# Reading the interface between a minibinder and a phage connector protein

The target is a phage gp6-like head-tail connector protein from Burkholderiales, possibly a single domain of it.

Target sequence: MPILTIETAIDHCRADPEDAAMVELYLGAAIDAAQEYLGRKVYADQAELDAAVAAGEAGELPMVATYSVKAAMLLICGHLFANREDVVVGAQSFAMPNGSRDLLRPHRKVQGL

Starting minibinder, 80 residues: SYERTMQSAIDLLIEAVAQNEEGADADDADDDSDAGFSDDLLLAISIIADYMQSQYPGSDARELRRIFKKEIRAWRRRRQ

Modelled complex:
């Protein structure tokens, strides 16, 4: 059982059905990012959490995904999807949407341009 | 954009509150307080705030958490 269905993620991203594989990639990345910010593994239900604990895979403070944490994951997924093909950015931030690290200049302390 | 992401975050958090949490009465709580927020909701707020700080270096996750709590409290007051 997945934490979030691909269908829910597609609906949130307002993606076309043909983007499903891309949305699936970003949903996985969003779940991974949420776990990194929490410092905790997140499971779809208690049974999966219990199995992971028994297998020694859960780490410290594992949790079951709650509605609110799922909402945070969807926000991240939607943000990643929206920025996948950014072809128009402010004058200071982009020439091409080829996934260049230069497109992520807000991460590099470039301010107020 | 930062503003669009901010509004999307507020909308998603409010939807989560509307679906899972009874209206907590915390009318006198200041914006920095956690009063009226479940641990689950606070975790979600923190995830979003940390994510946005990572994407928008001029932003501050502590201020974002304050803003999200303020907006949720405002929504709760409006529906009374």
């Amino acid at each position: 059982m997945p934490i979030l269905t691909i269908e829910t993620a597609i609906d949130h991203c307002r993606a076309d059905p043909e983007d499903a594989a891309m949305v699936e990639l970003y949903l996985g990345a969003a779940i991974d990012a949420a776990q990194e910010y929490l410092g905790r593994k997140v499971y779809a239900d208690q049974a999966e959490l219990d199995a992971a604990v028994a297998a020694g895979e859960a780490g410290e403070l594992p949790m079951v995904a709650t509605y609110s944490v799922k909402a945070a994951m969807l926000l991240i997924c939607g943000h990643l999807f929206a920025n996948r093909e950014d072809v128009v950015v402010g004058a200071q931030s982009f020439a091409m949407p080829n996934g260049s690290r230069d497109l992520l200049r807000p991460h590099r302390k470039v301010q107020g341009l | 954009s930062y503003e669009r992401t901010m509004q999307s975050a507020i909308d998603l958090l409010i939807e989560a509150v509307a679906q899972n949490e009874e209206g907590a009465d915390a009318d006198d709580a200041d914006d920095d307080s956690d009063a009226g927020f479940s641990d689950d909701l606070l975790l979600a707020i923190s995830i979003i705030a940390d994510y946005m700080q990572s994407q928008y270096p001029g932003s501050d996750a502590r201020e974002l958490r304050r803003i999200f709590k303020k907006e949720i409290r405002a929504w709760r007051r409006r529906r009374q």

The site lies mainly on target helices. Leu38, Ala72, Leu75 and Ile76 offer a nonpolar surface, while Tyr37, Thr66, Ser68 and His79 offer hydrogen bonds. The binder meets them with its first two helices and adjoining loops.

All effects on binding described here are predicted by computation, as are the structures, and none has been measured. Each round applies one or two substitutions to the current lead, meaning the best design so far.

## The helix faces around target Ser68 and Ala72

Round 1. What happens when I48A shortens a side chain on binder helix 2?

Prediction: The variant underperforms the starting design in silico by a wide margin. Binder Ile48 rests against target Ala72 and Leu75, and with alanine no reliable complex emerges. A lone methyl group probably leaves this nonpolar patch poorly covered.

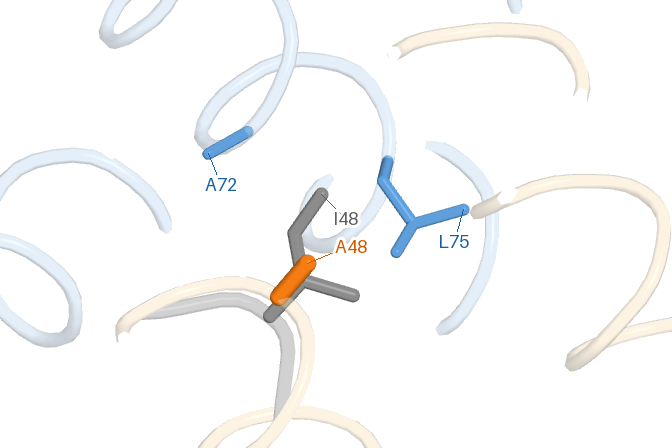
I48A beside target Ala72 and Leu75, with the old side chain gray, the new one orange and target residues blue. The close-ups each come from a single predicted structure, whose polar contacts are dashed; only those that persist from model to model count as bonds in the text.

Round 2. How does a longer side chain fare on helix 1, with A16M?

Prediction: It greatly underperforms in silico. Binder Ala16 sits against target Tyr67 and Ser68, whereas the methionine variant cannot be placed with confidence. The likely reason is crowding, since alanine lets helices approach more closely than a long side chain does.

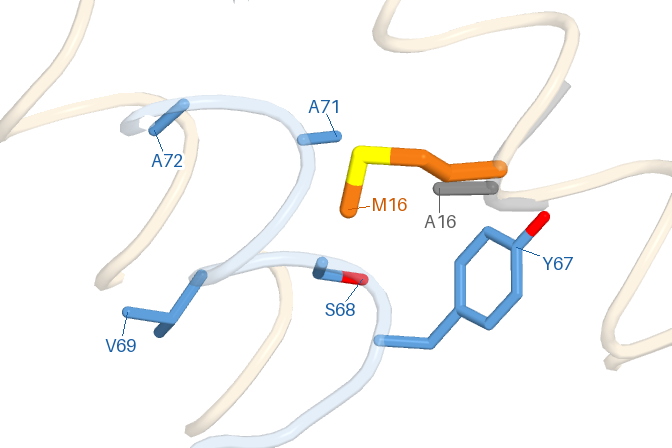
A16M near target Tyr67, Ser68 and Ala72.

Round 3. What comes of pairing L41Y and L43R on helix 2?

Prediction: In silico, the pair heavily underperforms the current lead. Binder Leu41 only grazes target Ser68, while Leu43 lies against target Leu38 and Met63. The variant has no dependable pose. A charge beside nonpolar residues could be costly, but so could the bulkier tyrosine.

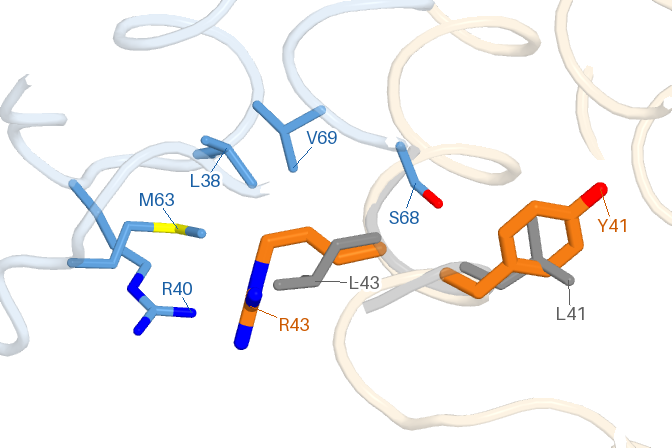
L41Y and L43R with target Leu38, Arg40, Met63 and Ser68.

Round 4. How about T5H on helix 1 together with D40T on helix 2?

Prediction: This combination underperforms badly in silico. Binder Thr5 touches target His79, and binder Asp40 hydrogen-bonds to target Thr66 and Ser68. After the substitutions, the binder's placement is uncertain. Threonine may be a poor stand-in for a carboxylate that accepts bonds from both hydroxyls, though the histidine could also be responsible.

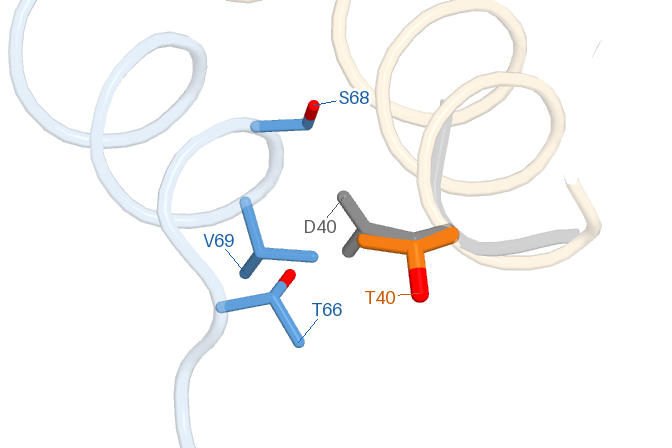
D40T beside target Thr66, Ser68 and Val69.

## The surface from target Tyr37 to His79

Round 5. What follows from N20K, in the loop after helix 1, plus I47Y on helix 2?

Prediction: The design strongly underperforms in silico. Binder Asn20 touches target Tyr67, and binder Ile47 nestles among target Ala34, Tyr37, Leu38, Val69 and Ala72. No trustworthy arrangement is found for the variant. A rigid ring with a polar tip may fit that pocket poorly, but its effect cannot be separated from the lysine's.

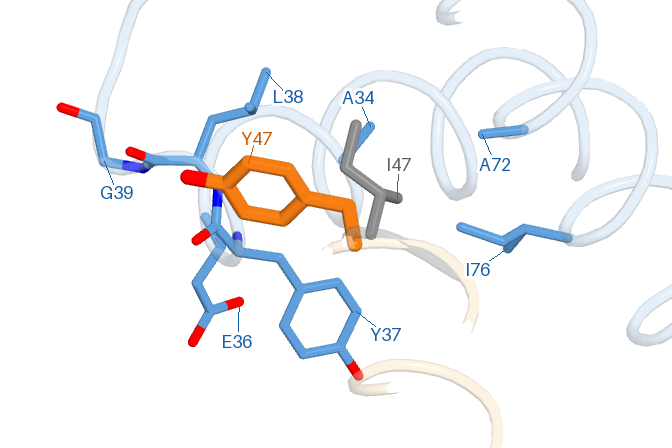
I47Y among target Ala34, Tyr37, Leu38 and Ala72.

Round 6. Where do S8G on helix 1 and Y51H on helix 2 take the design?

Prediction: Together they underperform by a large margin in silico. Binder Ser8 brushes target Leu75, while binder Tyr51 contacts target Tyr37, Ile76 and His79 and hydrogen-bonds to that histidine. The new complex is too uncertain to read. Glycine may loosen the helix, and histidine offers a smaller, more polar ring.

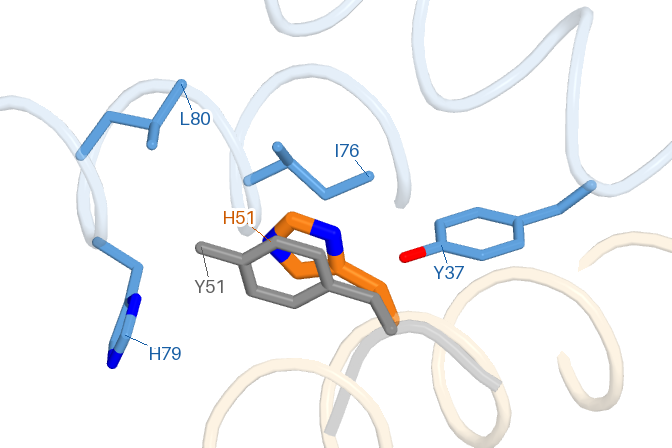
Y51H with target Tyr37, Ile76 and His79.

Round 7. What does Y51Q do alone?

Prediction: Glutamine sharply underperforms tyrosine in silico. No convincing pose remains to show what replaces the ring against target Tyr37, Ile76 and His79. Glutamine can still form hydrogen bonds, which suggests that this ability is not enough here.

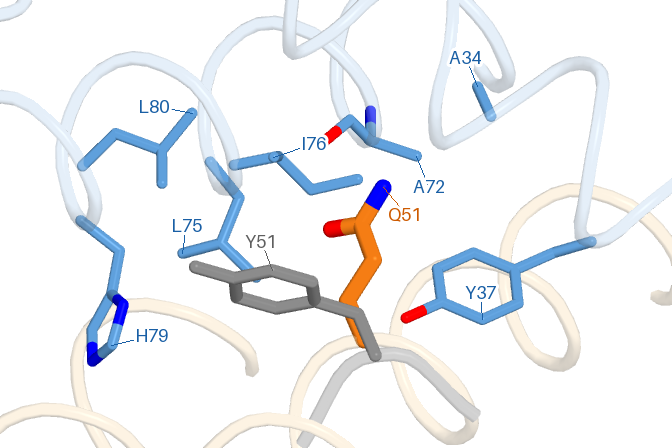
Y51Q near target Tyr37, Leu75, Ile76 and His79.

Round 8. And a charged residue at the same position, Y51E?

Prediction: It too underperforms severely in silico, so the starting design remains the current lead. Again the binder has no well-defined placement. Glutamate removes the ring and would bring a charge near target Ile76, where shedding its surrounding water is probably expensive.

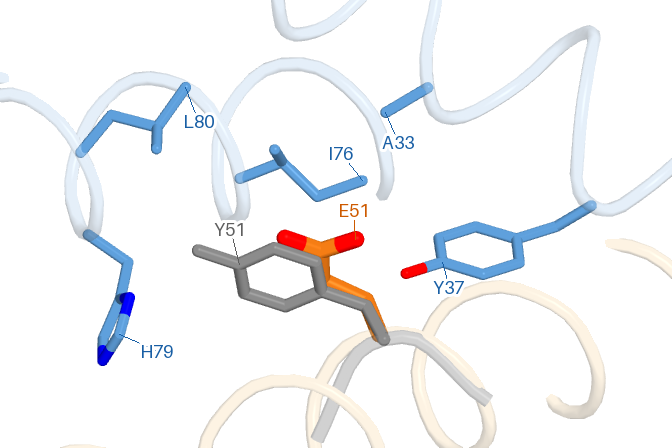
Y51E near target Tyr37, Ile76 and His79.

## The early turns of binder helix 2

Round 9. What is the effect of trimming both helices, with V17A and L43V?

Prediction: The pair outperforms the starting design in silico and becomes the current lead. Binder position 17 has no steady target contact in either form. Leu43 lay against target Leu38 and Met63, whereas Val43 only skims target Tyr37 and Leu38. The binder shifts, bringing its Thr5 and Tyr51 onto target Leu75, and its Tyr51 onto target Phe94. That reseating may explain the gain, though neither substitution can be credited alone.

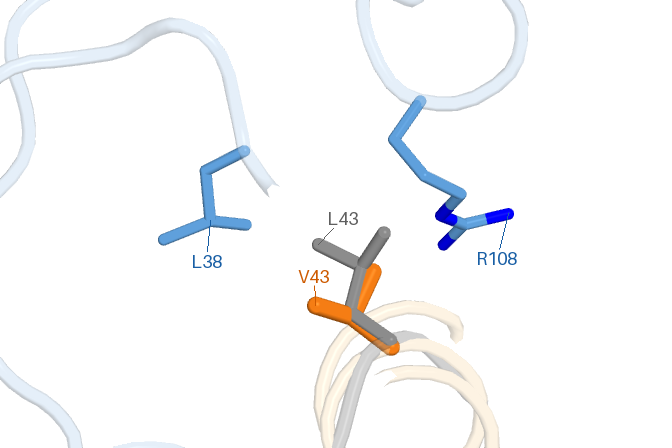
L43V with target Leu38 and Arg108.

Round 10. With those two carried forward, how does D40Y perform?

Prediction: In silico it greatly underperforms the current lead. Binder Asp40 hydrogen-bonds to target Thr66 and Ser68, and the tyrosine variant yields no credible complex. Here position 40 changes alone, supporting the inference from round 4 that a compact carboxylate suits these hydroxyls.

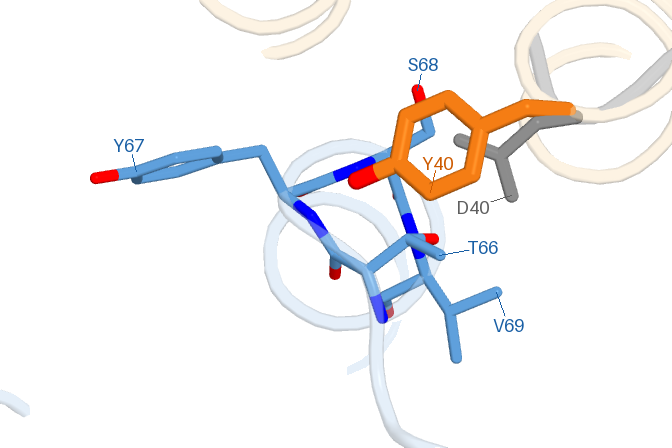
D40Y beside target Thr66, Tyr67 and Ser68.

Round 11. What about the neighbouring aspartate, with D39H?

Prediction: Histidine outperforms aspartate in silico, and D39H joins the current lead. Neither residue holds a steady target contact in this comparison. The pose moves, and binder Asn20 loses a hydrogen bond to target Ser68. The contacts do not explain the improvement.

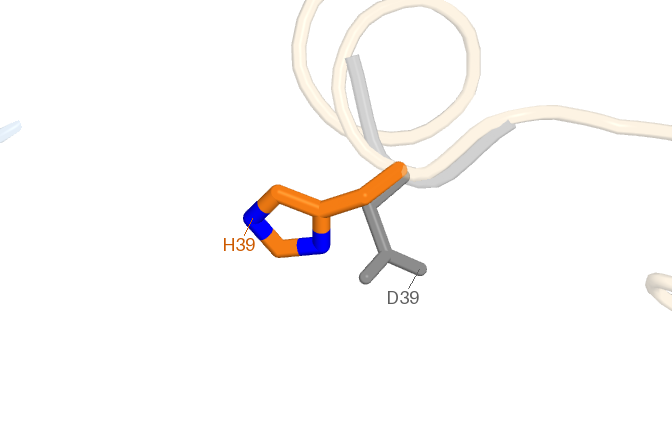
D39H, with no target residue close enough to be drawn.

Round 12. How does the design respond to A44T?

Prediction: It underperforms in silico, and by a lot. Like Ala44, binder Thr44 sits against target Ser68, and it adds hydrogen bonds to the backbone of target Ser68 and Val69. However, the binder moves: its Thr5 and Tyr51 leave target Leu75, and its Asp50 loses a hydrogen bond to target Tyr37. The branched side chain seems to gain local bonds at the expense of the wider fit.

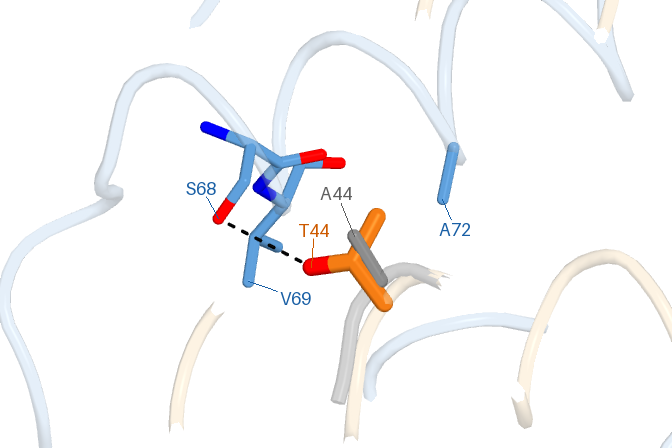
A44T against target Ser68, Val69 and Ala72.

## The later turns of helix 2 and the binder loops

Round 13. What results from two nonpolar substitutions, D50V and Y51I?

Prediction: The variant heavily underperforms the current lead in silico. Binder Asp50 hydrogen-bonds to target Tyr37, and binder Tyr51 lies against target Leu75, Ile76 and His79, bonding to the last. Their replacements give no reliable pose. Losing the carboxylate, the ring or both could be the cause.

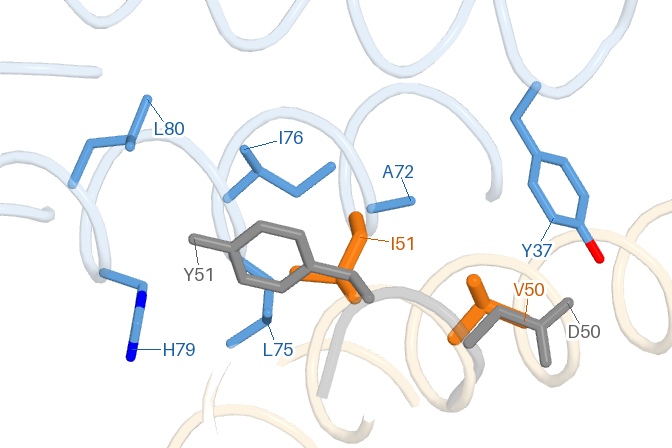
D50V and Y51I with target Tyr37, Leu75, Ile76 and His79.

Round 14. How does N20V fare in the loop after helix 1?

Prediction: Valine underperforms by a wide margin in silico. Binder Asn20 lightly touches target Tyr67 and Ser68, and valine keeps only a faint contact with Ser68. Farther away, binder Thr5 and Tyr51 both lose target Leu75. The effect may be indirect, since asparagine allows loop conformations that valine disfavors.

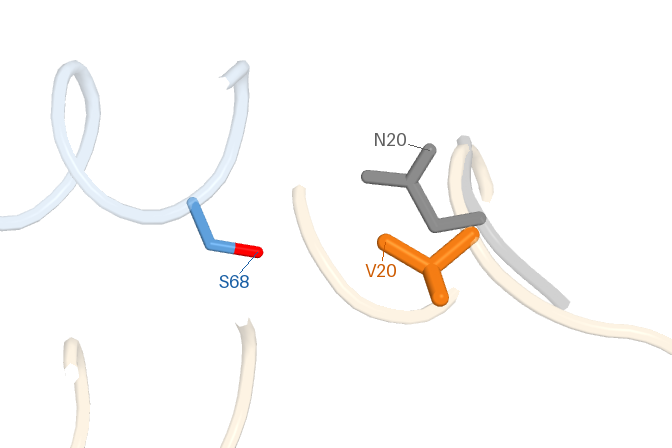
N20V near target Ser68.

Round 15. What happens when Y51F removes just the tyrosine's hydroxyl?

Prediction: The variant roughly matches the current lead in silico, and Tyr51 is retained. Binder Phe51 keeps target Leu75, Ile76 and His79 and also contacts Phe94, but cannot hydrogen-bond to His79. Around that target histidine, binder Gln55 gains a hydrogen bond, Tyr56 loses one and Thr5 loses contact. Alongside the other position 51 variants, this suggests that the six-membered aromatic ring matters more than its hydroxyl.

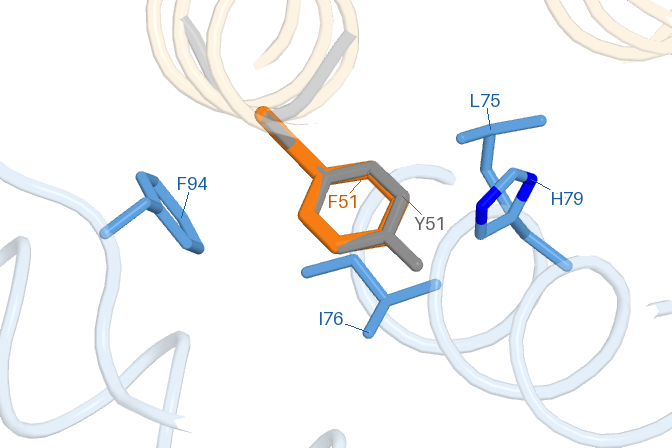
Y51F among target Leu75, Ile76, His79 and Phe94.

Round 16. What does P57T do in the loop after helix 2?

Prediction: In silico, it strongly underperforms. Binder Pro57 has no lasting contact with the target, yet the threonine variant cannot be positioned reliably. Contacts offer no explanation, although proline's rigidity may help shape the loop.

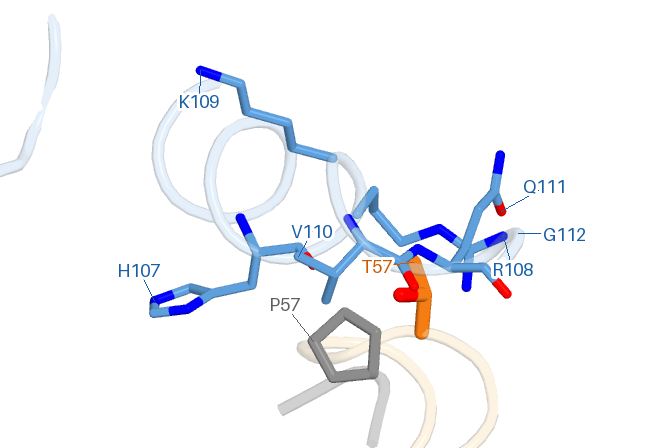
P57T with target residues His107 through Gly112.

Round 17. How does N20D, which swaps an amide for a carboxylate, compare?

Prediction: Aspartate underperforms the current lead in silico, though less severely than valine did. The light contacts of binder Asn20 with target Tyr67 and Ser68 disappear, and the pose shifts. Because the side chains are similar in shape, the added charge or the lost hydrogen-bond donor may be responsible.

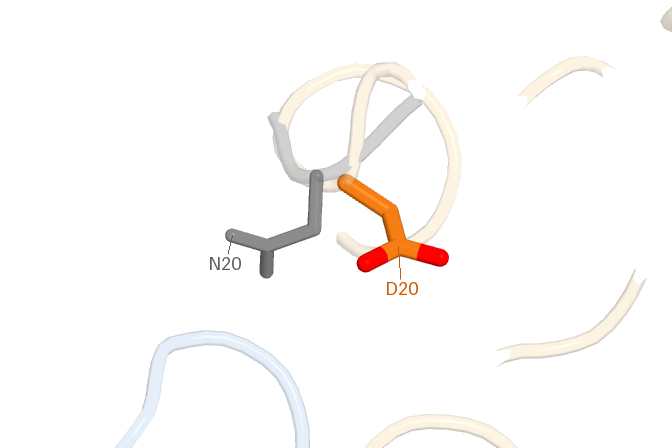
N20D, with no target residue near enough to be drawn.

Round 18. What comes of I47M in the middle of helix 2?

Prediction: Methionine outperforms isoleucine in silico and is carried forward. In the current lead, binder Ile47 contacts target Tyr37, Leu38 and Ala72. Met47 keeps these and also reaches target Ala34 and Phe94. Its flexible, unbranched chain plausibly follows the pocket in a way that the rigid tyrosine of round 5 may not.

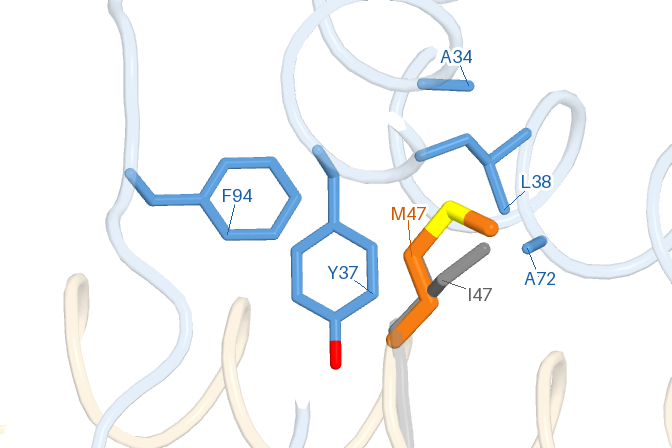
I47M among target Ala34, Tyr37, Leu38, Ala72 and Phe94.

## The whole interface

The best design carries V17A, D39H, L43V and I47M, and it far outperforms the starting design in silico.

Final sequence: SYERTMQSAIDLLIEAAAQNEEGADADDADDDSDAGFSHDLLVAISMIADYMQSQYPGSDARELRRIFKKEIRAWRRRRQ

Its interface is predicted with confidence. In this model, binder His39 hydrogen-bonds to the backbone of target Leu103 and joins binder Val43 against target Leu104. Binder Ser46 and Asp50 both hydrogen-bond to target Tyr37 and Ser100. The His39 contacts are absent in round 11, so they cannot be assumed to explain that gain.

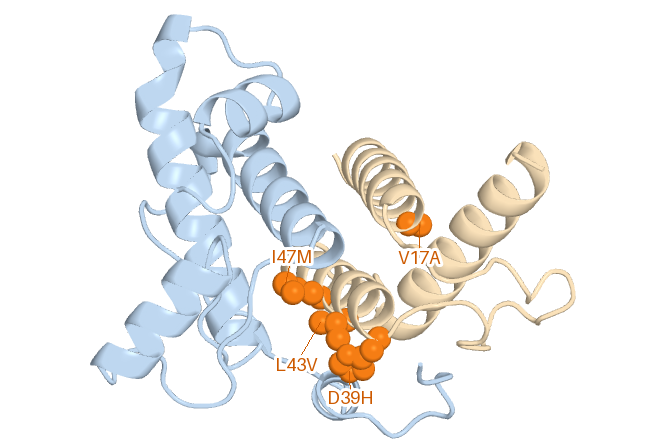
The final complex, with the target pale blue, the binder pale orange and side chains that differ from the start as orange spheres.

The predictions favor a nonpolar core on binder helix 2: a flexible methionine at 47 beside target Tyr37 and Leu38, a substantial aliphatic residue at 48 over target Ala72 and Leu75, and tyrosine or phenylalanine at 51 against target Ile76 and His79. Around it, they favor aspartate at binder position 40 near target Thr66, histidine at 39, and asparagine at 20 and proline at 57 in the loops. Support for binder Ala17, Val43 and Asp50 is less direct, as each is tested only in paired substitutions.

They disfavor enlarging binder Ala16 or Ala44 near target Ser68, shrinking binder Ile48 to alanine, and replacing the ring at 51 with a polar or charged chain. In these models, an extra hydrogen bond does not make up for disturbing the broader fit over target Leu75.